The target is a cyclophilin-like domain-containing protein from Streptococcus, possibly a single domain of it: MFLISIHEERFELQLLDSPAAREFEALLPLTIEMKHVNSNEVYATLGTRFTSEDKKAGQIYAGDLKLWNGEGLVLFYHDFPSQYAYTDLGTVVNVKGLAQALSHSSRVTFMKV

The binder is an antibody Fv, VH and VL, with residues numbered sequentially along each chain. The starting design is: VH: EVQLQQSGAELARPGASVKLSCKASGYTFTDYSIQWVKQRPGQGLEWIGAIYPEDGETRYIQNFKGKATLTADKSSSTAYMQLSSLASEDSAVYYCARYGGLETLGGLYYWGQGTSVTVSS VL: DIVMTQSPASLSMAIGEKVTIRCITSTDVKFGVNWYQQKPGEPPKLLISEFNRRAPGVPSRFSSSGYGTDFVFTIENMLSEDVADYYCLQSYSRVRTFGGGTKLEIK

This is the structural model for those sequences.
């Protein structure tokens, strides 16, 4: 089972069974300071490039975890349409409280339990 | 090493207020909440509330809304709890505690030594 | 607020026996229960964190199980040093709540 911890709140994360998601899993546990972008997402570079398969998103959903440009980790906390391409990594199972937690802290921990 | 040092015992009259302190050291004060717990003599533990020093966010269990007020001073790495309108029911030991991080998910791993409050006429 | 019903309120056990303490939550808290030991005159000590994980340095004779609303804490092979009060706490909700506690004594 995978978790995201933000502001002492825990959110269940489902990772895909894909090369990029397996490479991401190998980095866990990962604590990273992320930055808010567009009031829709938090972003951080991981300092390494991943095997990626970029696809146009079309529609972003809150809780989507994606890879930008093969190296940028993106966690979305709002729903919106997008013209950009990403590699999917996984999704947050229940997004209740996710945006609120991110409004108090952008220090995000990804972990396996 | 992480330490939470609480202020000394308080003796107060009914209707007064007291302000308890919890000085943190050994970590970055704004990275973690400070949570407060009450224990009456011979009784169980009651969770009161938490304060997140980074932005001052507070959370209270319903029974302590209006009774307890949590604040934090970043410059002194100190959290405070003010108890108002003191009554005999407020006579207790009050603990501050901190979340332990990744190794202790959700768990209060670090505890202060407790502050005794006695309300008497 | 989430109600934690802890049982039994007190328990007398002989050295070497198995101790079992239960907490029932009023709503689903997933794996969000942790367990504390408290000896007279001391602050509580965390034994088991969320996901039934032992805290650093806690002996393996302490364990817990459960998910959702029904949680069990176990001491295998009780020792005299295990005489204490024990509490469950749910940390799933934005506000936390303790169980009523269990006083553990030597028979």

Every structure here and every effect on binding is a reasonable guess from a structure prediction model; none of it has been measured.

The first variant is VH L105Q, made on the starting design, which serves as the first running best. L105 sits in CDR-H3 and packs its greasy side chain against M111, on a strand of the target. The mutation keeps a side chain of middling size but makes it polar. Predicted 'binding_change' for L105Q: a large decrease. The running best stays as it was. The model no longer places residue 105 dependably against the target. A likely reason is that a polar amide is a poor partner for the hydrophobic M111.

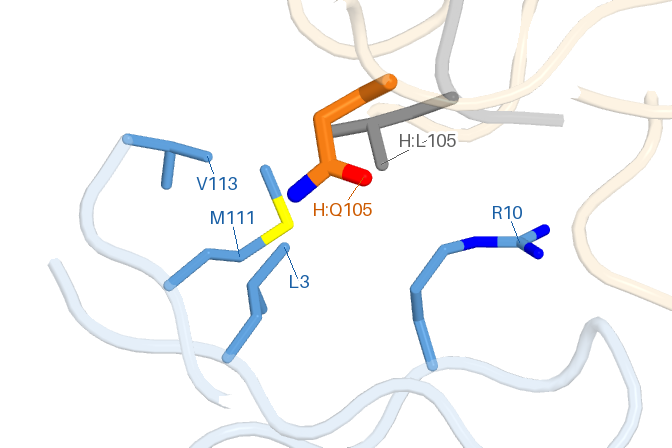
VH L105Q modelled on the earlier design's pose, with the old side chain in gray, the new one in orange and target residues L3, R10, M111 and V113 in blue. In every panel, a dashed line is a polar contact in that particular model; the text counts only contacts that most of the models share.

Next comes VH Y99I, also in CDR-H3. Y99 lies against E8, in a loop of the target. The mutation swaps a large aromatic ring with a hydroxyl for a smaller, purely aliphatic side chain. Basically, Y99I is predicted to push binding upward, by a plain margin, and it is carried forward into the running best. I99 still packs against E8, so the listed contact is the same before and after. The contacts don't explain the gain.

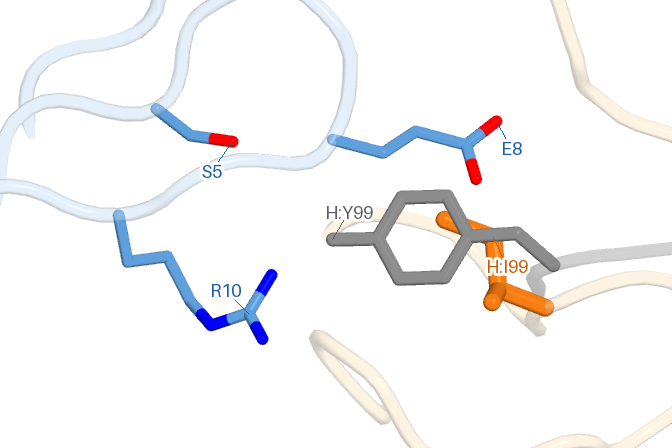
VH Y99I, shown with target residues S5, E8 and R10.

The next variant joins two mutations, VH I99K + VL R53Y. I99 is the residue just described, resting on E8. R53 is in CDR-L2 and makes only marginal contact with M111 and V113 of the target. On paper, K99 brings a positive charge towards the negative E8, while Y53 trades a charge for an aromatic ring. I99K + R53Y is predicted to weaken binding to the target severely, and the running best is kept. Neither new side chain gets a dependable position in the model, so the attraction one might hope for between K99 and E8 doesn't show up. Since the two mutations came together, the loss can't be assigned to either.

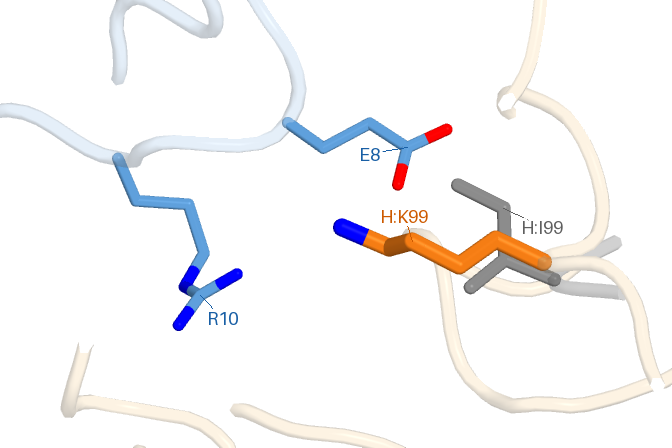
VH I99K, shown with target residues E8 and R10.

Now a mutation in the light chain, VL Y92E, in CDR-L3. Y92 comes near R10 of the target but touches it only lightly. The mutation replaces a neutral aromatic side chain with a negatively charged one. With Y92E, the predicted hold of the binder on the target tightens plainly, and the mutation joins the running best. E92 itself still only grazes R10, with no salt bridge listed. The likeliest help is a general one: negative charge near a positive arginine. Contacts also shift elsewhere. VL K30 now forms a salt bridge with E12, VL F31 packs on L3 and VH D31 packs on R107, while VH L102 leaves T109 and VH L105 leaves R10.

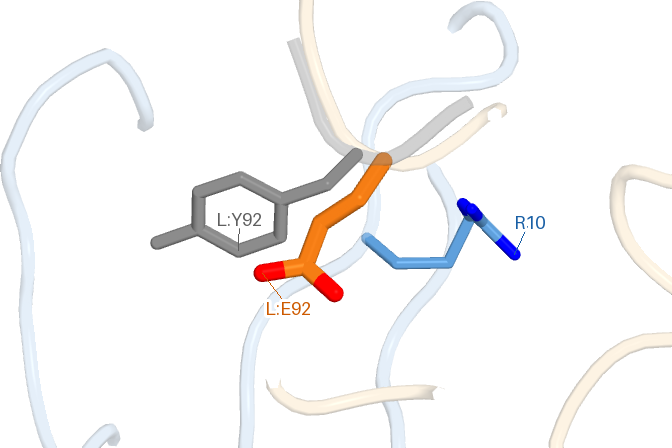
VL Y92E, shown with target residue R10.

Turn to CDR-H2 and VH Y52D. Y52 lays its ring against H7 and E8, neighbours in a target loop. Aspartate is much smaller and carries a negative charge. Predicted 'binding_change' for Y52D: a decrease. The running best is unchanged. D52 does hydrogen-bond to H7, but VH E57 loses its own hydrogen bond to H7 and its packing on H104. The new bond may simply not repay the lost aromatic surface.

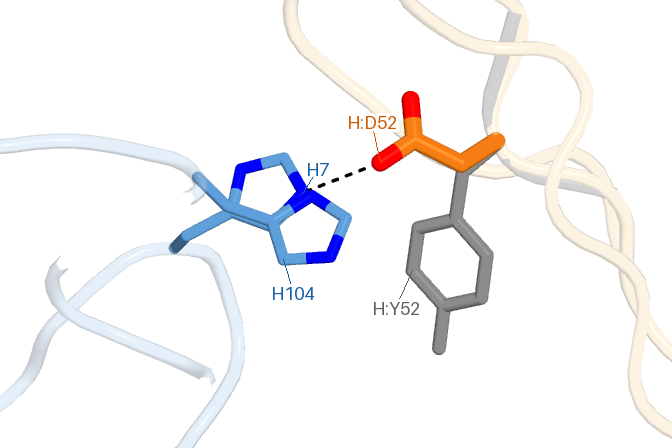
VH Y52D, with the old binder laid onto the new pose, shown with target residues H7 and H104.

The same position is tested with a neutral side chain in VH Y52N. The starting point is again Y52, packed on H7 and E8. Asparagine is close to aspartate in size but has no charge, so the comparison is instructive. Basically, Y52N is predicted to push binding downward, and Y52 stays in the running best. N52 both packs on H7 and hydrogen-bonds to it, yet E57 again loses its hydrogen bond to H7. VH S33 also moves its side-chain hydrogen bond from E8 to H7. With or without the charge, a small polar side chain seems a weak substitute for the tyrosine ring.

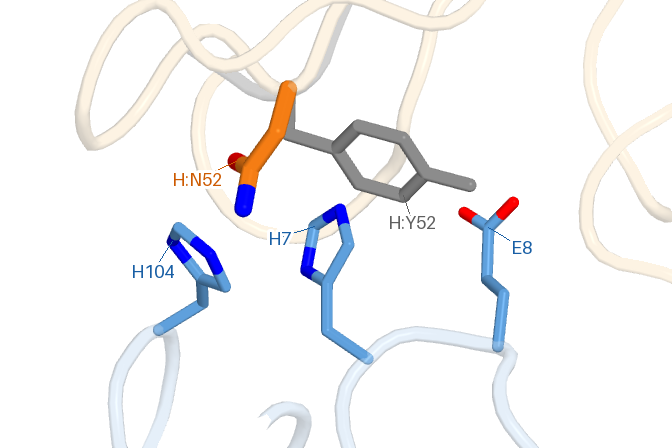
VH Y52N, shown with target residues H7, E8 and H104.

The next variant pairs two heavy-chain mutations, VH S33F + VH E57D. S33, in CDR-H1, hydrogen-bonds to E8 through both its backbone and its side chain. E57, in CDR-H2, hydrogen-bonds to H7 and packs on H104, a helix residue. One mutation brings in a large aromatic ring; the other shortens an acid without changing its charge. S33F + E57D is predicted to strengthen binding to the target, plainly, and both mutations are carried forward. F33 keeps the backbone hydrogen bond to E8 and adds packing on H7 and E8. D57 keeps the hydrogen bond to H7 and packs on both H7 and H104. VH R59 also gains a hydrogen bond to the backbone of H7. Added aromatic contact is a plausible contributor, but the pair shares the credit.

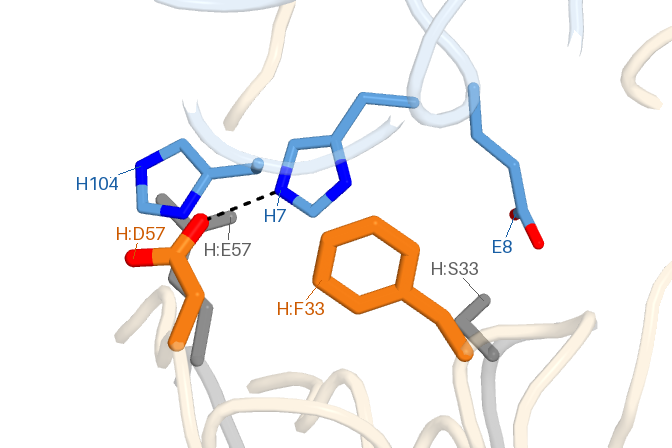
VH S33F and VH E57D, shown with target residues H7, E8 and H104.

Back to the light chain for VL F51Y + VL S91D. F51, in CDR-L2, packs on M1, L3 and V113, a greasy patch of the target. S91, in CDR-L3, makes a backbone hydrogen bond to R10. The first mutation adds a hydroxyl to a ring, and the second adds a negative charge facing an arginine. With F51Y + S91D, the predicted hold of the binder on the target loosens, and neither mutation is kept. D91 does form the salt bridge with R10 that its charge suggests, and it retains the backbone hydrogen bond. Y51, though, no longer packs on L3. A hydroxyl may suit this hydrophobic patch poorly, but the pair doesn't show which mutation does the harm.

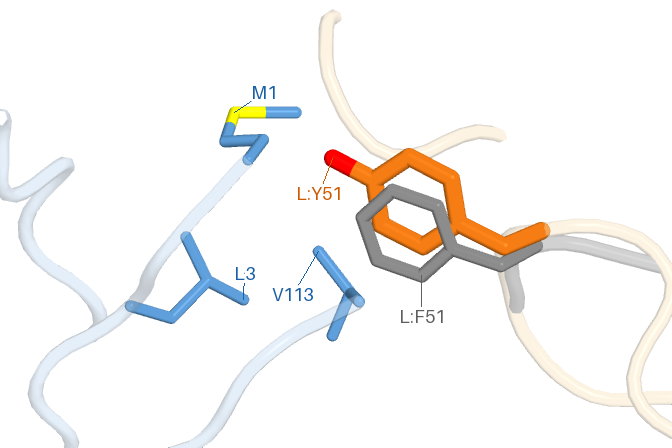
VL F51Y, shown with target residues M1, L3 and V113.

VH F33Y tests the new aromatic residue in CDR-H1. F33 packs on H7 and E8 and holds E8 through its backbone. Tyrosine keeps the ring and adds one hydroxyl. Predicted 'binding_change' for F33Y: a decrease. F33 remains. Y33 keeps all of F33's contacts and gains a hydrogen bond to H7, while VL R94 stops packing on E9. The local contacts don't explain the loss; an extra hydrogen bond is no guarantee of a better prediction.

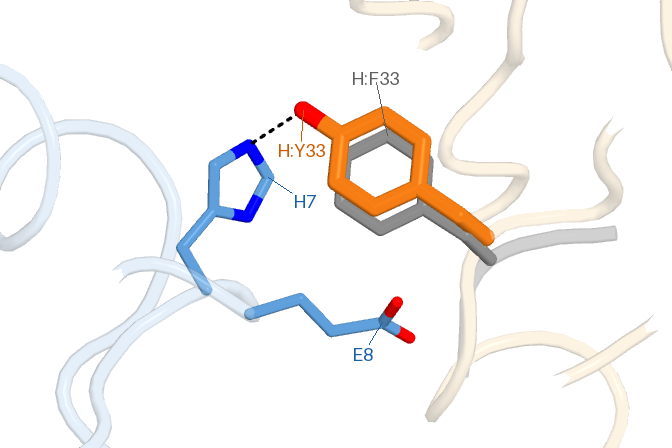
VH F33Y, shown with target residues H7 and E8.

VH D57T returns to CDR-H2. D57 hydrogen-bonds to H7 and packs on H7 and H104. Threonine removes the charge, keeps a hydroxyl and adds a methyl group. Basically, D57T is predicted to push binding downward, and D57 is retained. T57 packs on H7 but now hydrogen-bonds to H104 instead. Losing the hydrogen bond to H7 is the likely cost, even though VH Y52 gains one to S105.

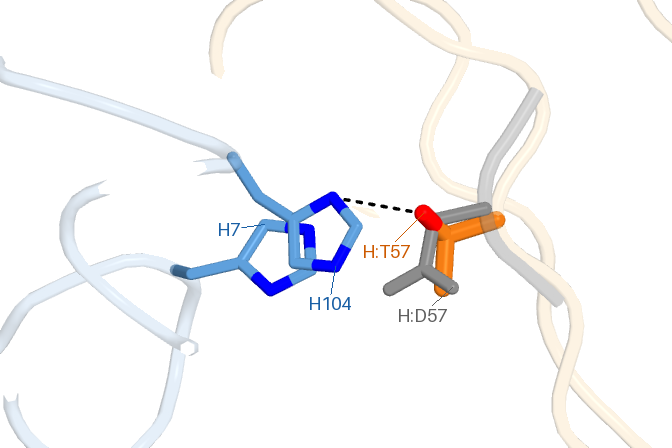
VH D57T, shown with target residues H7 and H104.

VH D57S asks the same question with a smaller side chain. Again D57 starts with its hydrogen bond to H7 and its packing on H7 and H104. Serine also lacks the charge, but has no extra methyl. D57S is predicted to leave binding to the target about unchanged, so the running best keeps D57. S57 holds on to the hydrogen bond to H7 and still packs on H104. Set beside threonine, this suggests that the hydrogen bond to H7 matters more here than the negative charge.

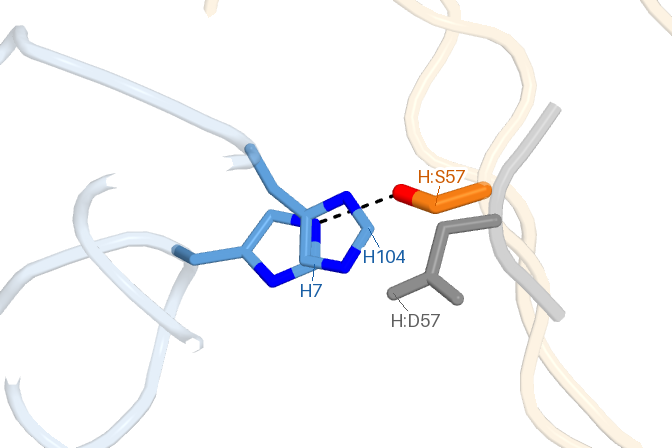
VH D57S, shown with target residues H7 and H104.

Now VH Y52L + VL S91L. In the running best, Y52 packs on H7 and S105, and S91 gives its backbone hydrogen bond to R10. Both positions receive a greasy, non-aromatic side chain. With Y52L + S91L, the predicted hold of the binder on the target loosens greatly, and both mutations are dropped. L52 still packs on H7 but loses S105. L91 only grazes R10, without the backbone hydrogen bond. Leucine offers neither an aromatic ring at 52 nor a polar group near R10, though the two effects can't be separated.

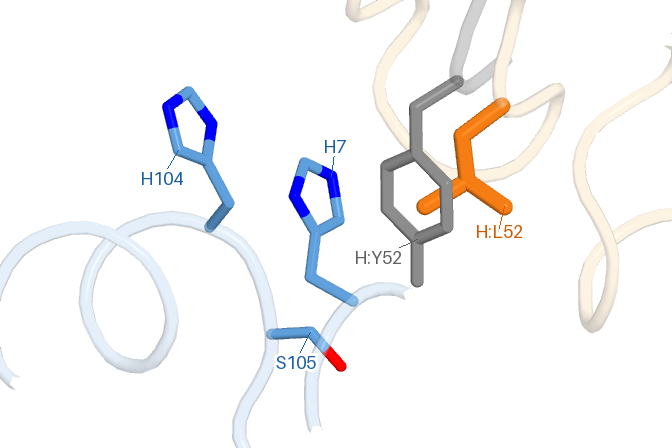
VH Y52L, shown with target residues H7, H104 and S105.

Another pair spans both chains, VH F33H + VL R94K. F33 packs on H7 and E8, with its backbone bonded to E8. R94, in CDR-L3, packs on E9 and forms a salt bridge with it. Histidine is a smaller, more polar ring; lysine keeps arginine's positive charge. Predicted 'binding_change' for F33H + R94K: a decrease. The running best stands. H33 keeps the old contacts and adds a hydrogen bond to E8, whereas K94 packs on E9 without the salt bridge. That lost ionic contact may contribute, but the two mutations share the result.

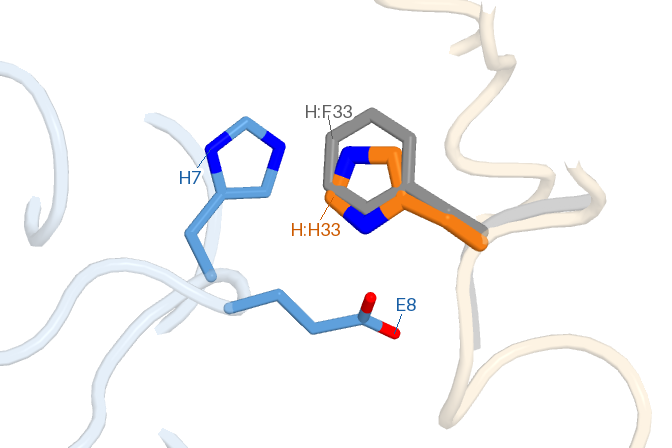
VH F33H, shown with target residues H7 and E8.

VL R94Y tests that light-chain position alone. R94 has the same packing and salt bridge with E9. Tyrosine offers a ring but no positive charge. Basically, R94Y is predicted to push binding downward, and R94 stays. Y94 only skims E9, and VH D31 loses its salt bridge with R107 as well. The simplest reading is that a neutral side chain can't replace arginine's charge pairing with E9.

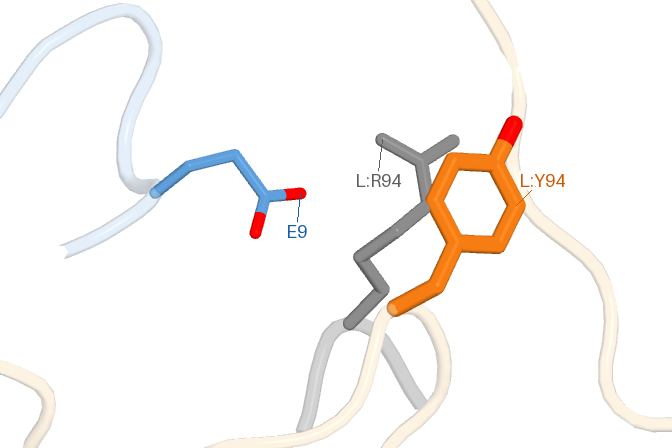
VL R94Y, shown with target residue E9.

VH L105Y revisits CDR-H3. L105 packs on M111, as it did in the starting design. Tyrosine is larger and aromatic, with a polar hydroxyl at its tip. L105Y is predicted to weaken binding to the target, and L105 is kept. Y105 packs on both M111 and V113, more contact than leucine makes. The contacts therefore don't explain the drop.

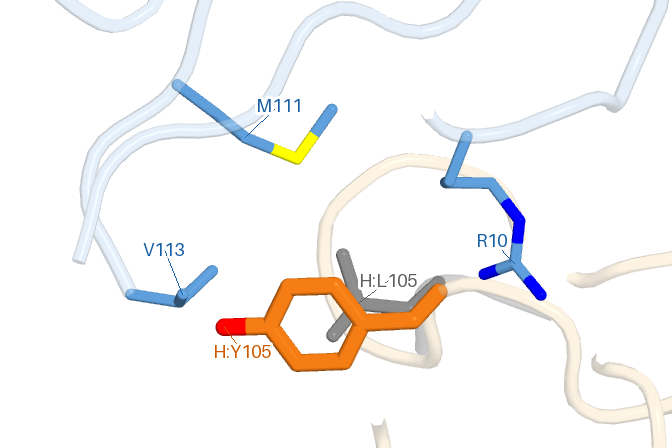
VH L105Y, shown with target residues R10, M111 and V113.

VH D55S + VH R59H changes two charged residues of CDR-H2. D55 hydrogen-bonds to H104 and packs on it. R59 forms a salt bridge with E9, and its side chain hydrogen-bonds to the backbone of H7. Serine is small and neutral; histidine is shorter than arginine and less reliably charged. With D55S + R59H, the predicted hold of the binder on the target loosens, and the running best is unchanged. S55 only brushes H7 and H104, and H59 has no steady contact with the target. Losing these polar and charged contacts fits the decline, with the blame shared between the two.

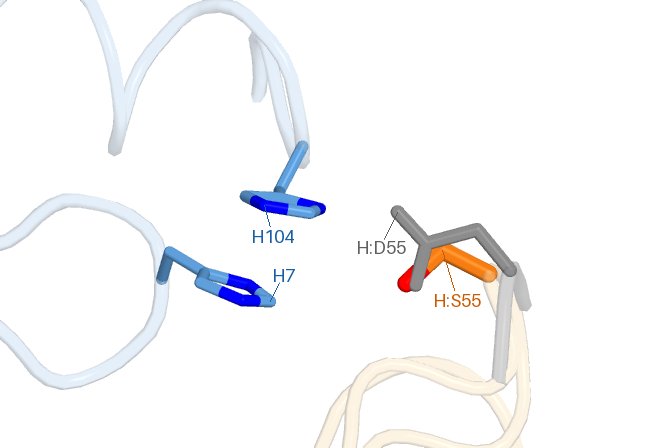
VH D55S, shown with target residues H7 and H104.

The overall best is therefore the design carrying VH S33F, VH E57D, VH Y99I and VL Y92E, predicted to bind far better than the starting design: VH: EVQLQQSGAELARPGASVKLSCKASGYTFTDYFIQWVKQRPGQGLEWIGAIYPEDGDTRYIQNFKGKATLTADKSSSTAYMQLSSLASEDSAVYYCARIGGLETLGGLYYWGQGTSVTVSS VL: DIVMTQSPASLSMAIGEKVTIRCITSTDVKFGVNWYQQKPGEPPKLLISEFNRRAPGVPSRFSSSGYGTDFVFTIENMLSEDVADYYCLQSESRVRTFGGGTKLEIK

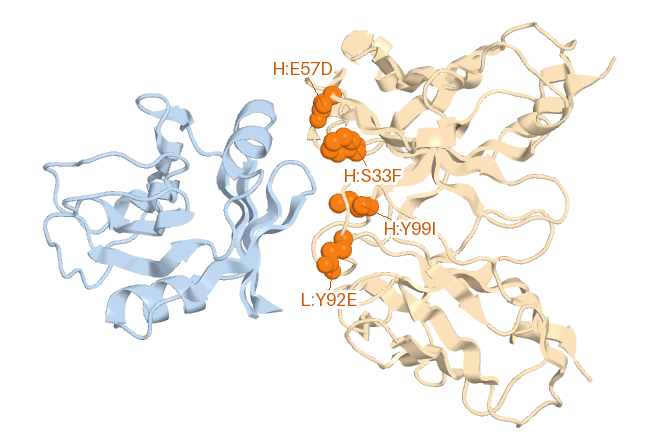
The whole final complex, with the target in pale blue, the binder in pale orange and the side chains that differ from the start as orange spheres.

What does this target want from a binder? Around H7, E8 and H104, the predictions favor aromatic rings at VH 52 and 33: tyrosine at 52, phenylalanine at 33. They favor a small side chain at VH 57 that keeps its hydrogen bond to H7, which aspartate and serine do and threonine doesn't. D55 and R59 are worth keeping, though they were only tested together.

Facing M111, VH 105 should stay leucine; glutamine fares much worse, and tyrosine also loses. At VH 99, isoleucine is favored over tyrosine, while lysine failed only in company with another mutation. On the light chain, R94 suits the acidic E9, and E92 suits the neighbourhood of R10. F51 on the greasy patch and S91 beside R10 look worth keeping, with more doubt, since they changed only in pairs.

Avoid small polar side chains in place of Y52, and avoid giving up the charge pairing with E9. Don't count contacts and expect a gain, either: F33Y and L105Y both add one at the mutated position, and both are predicted to bind less well.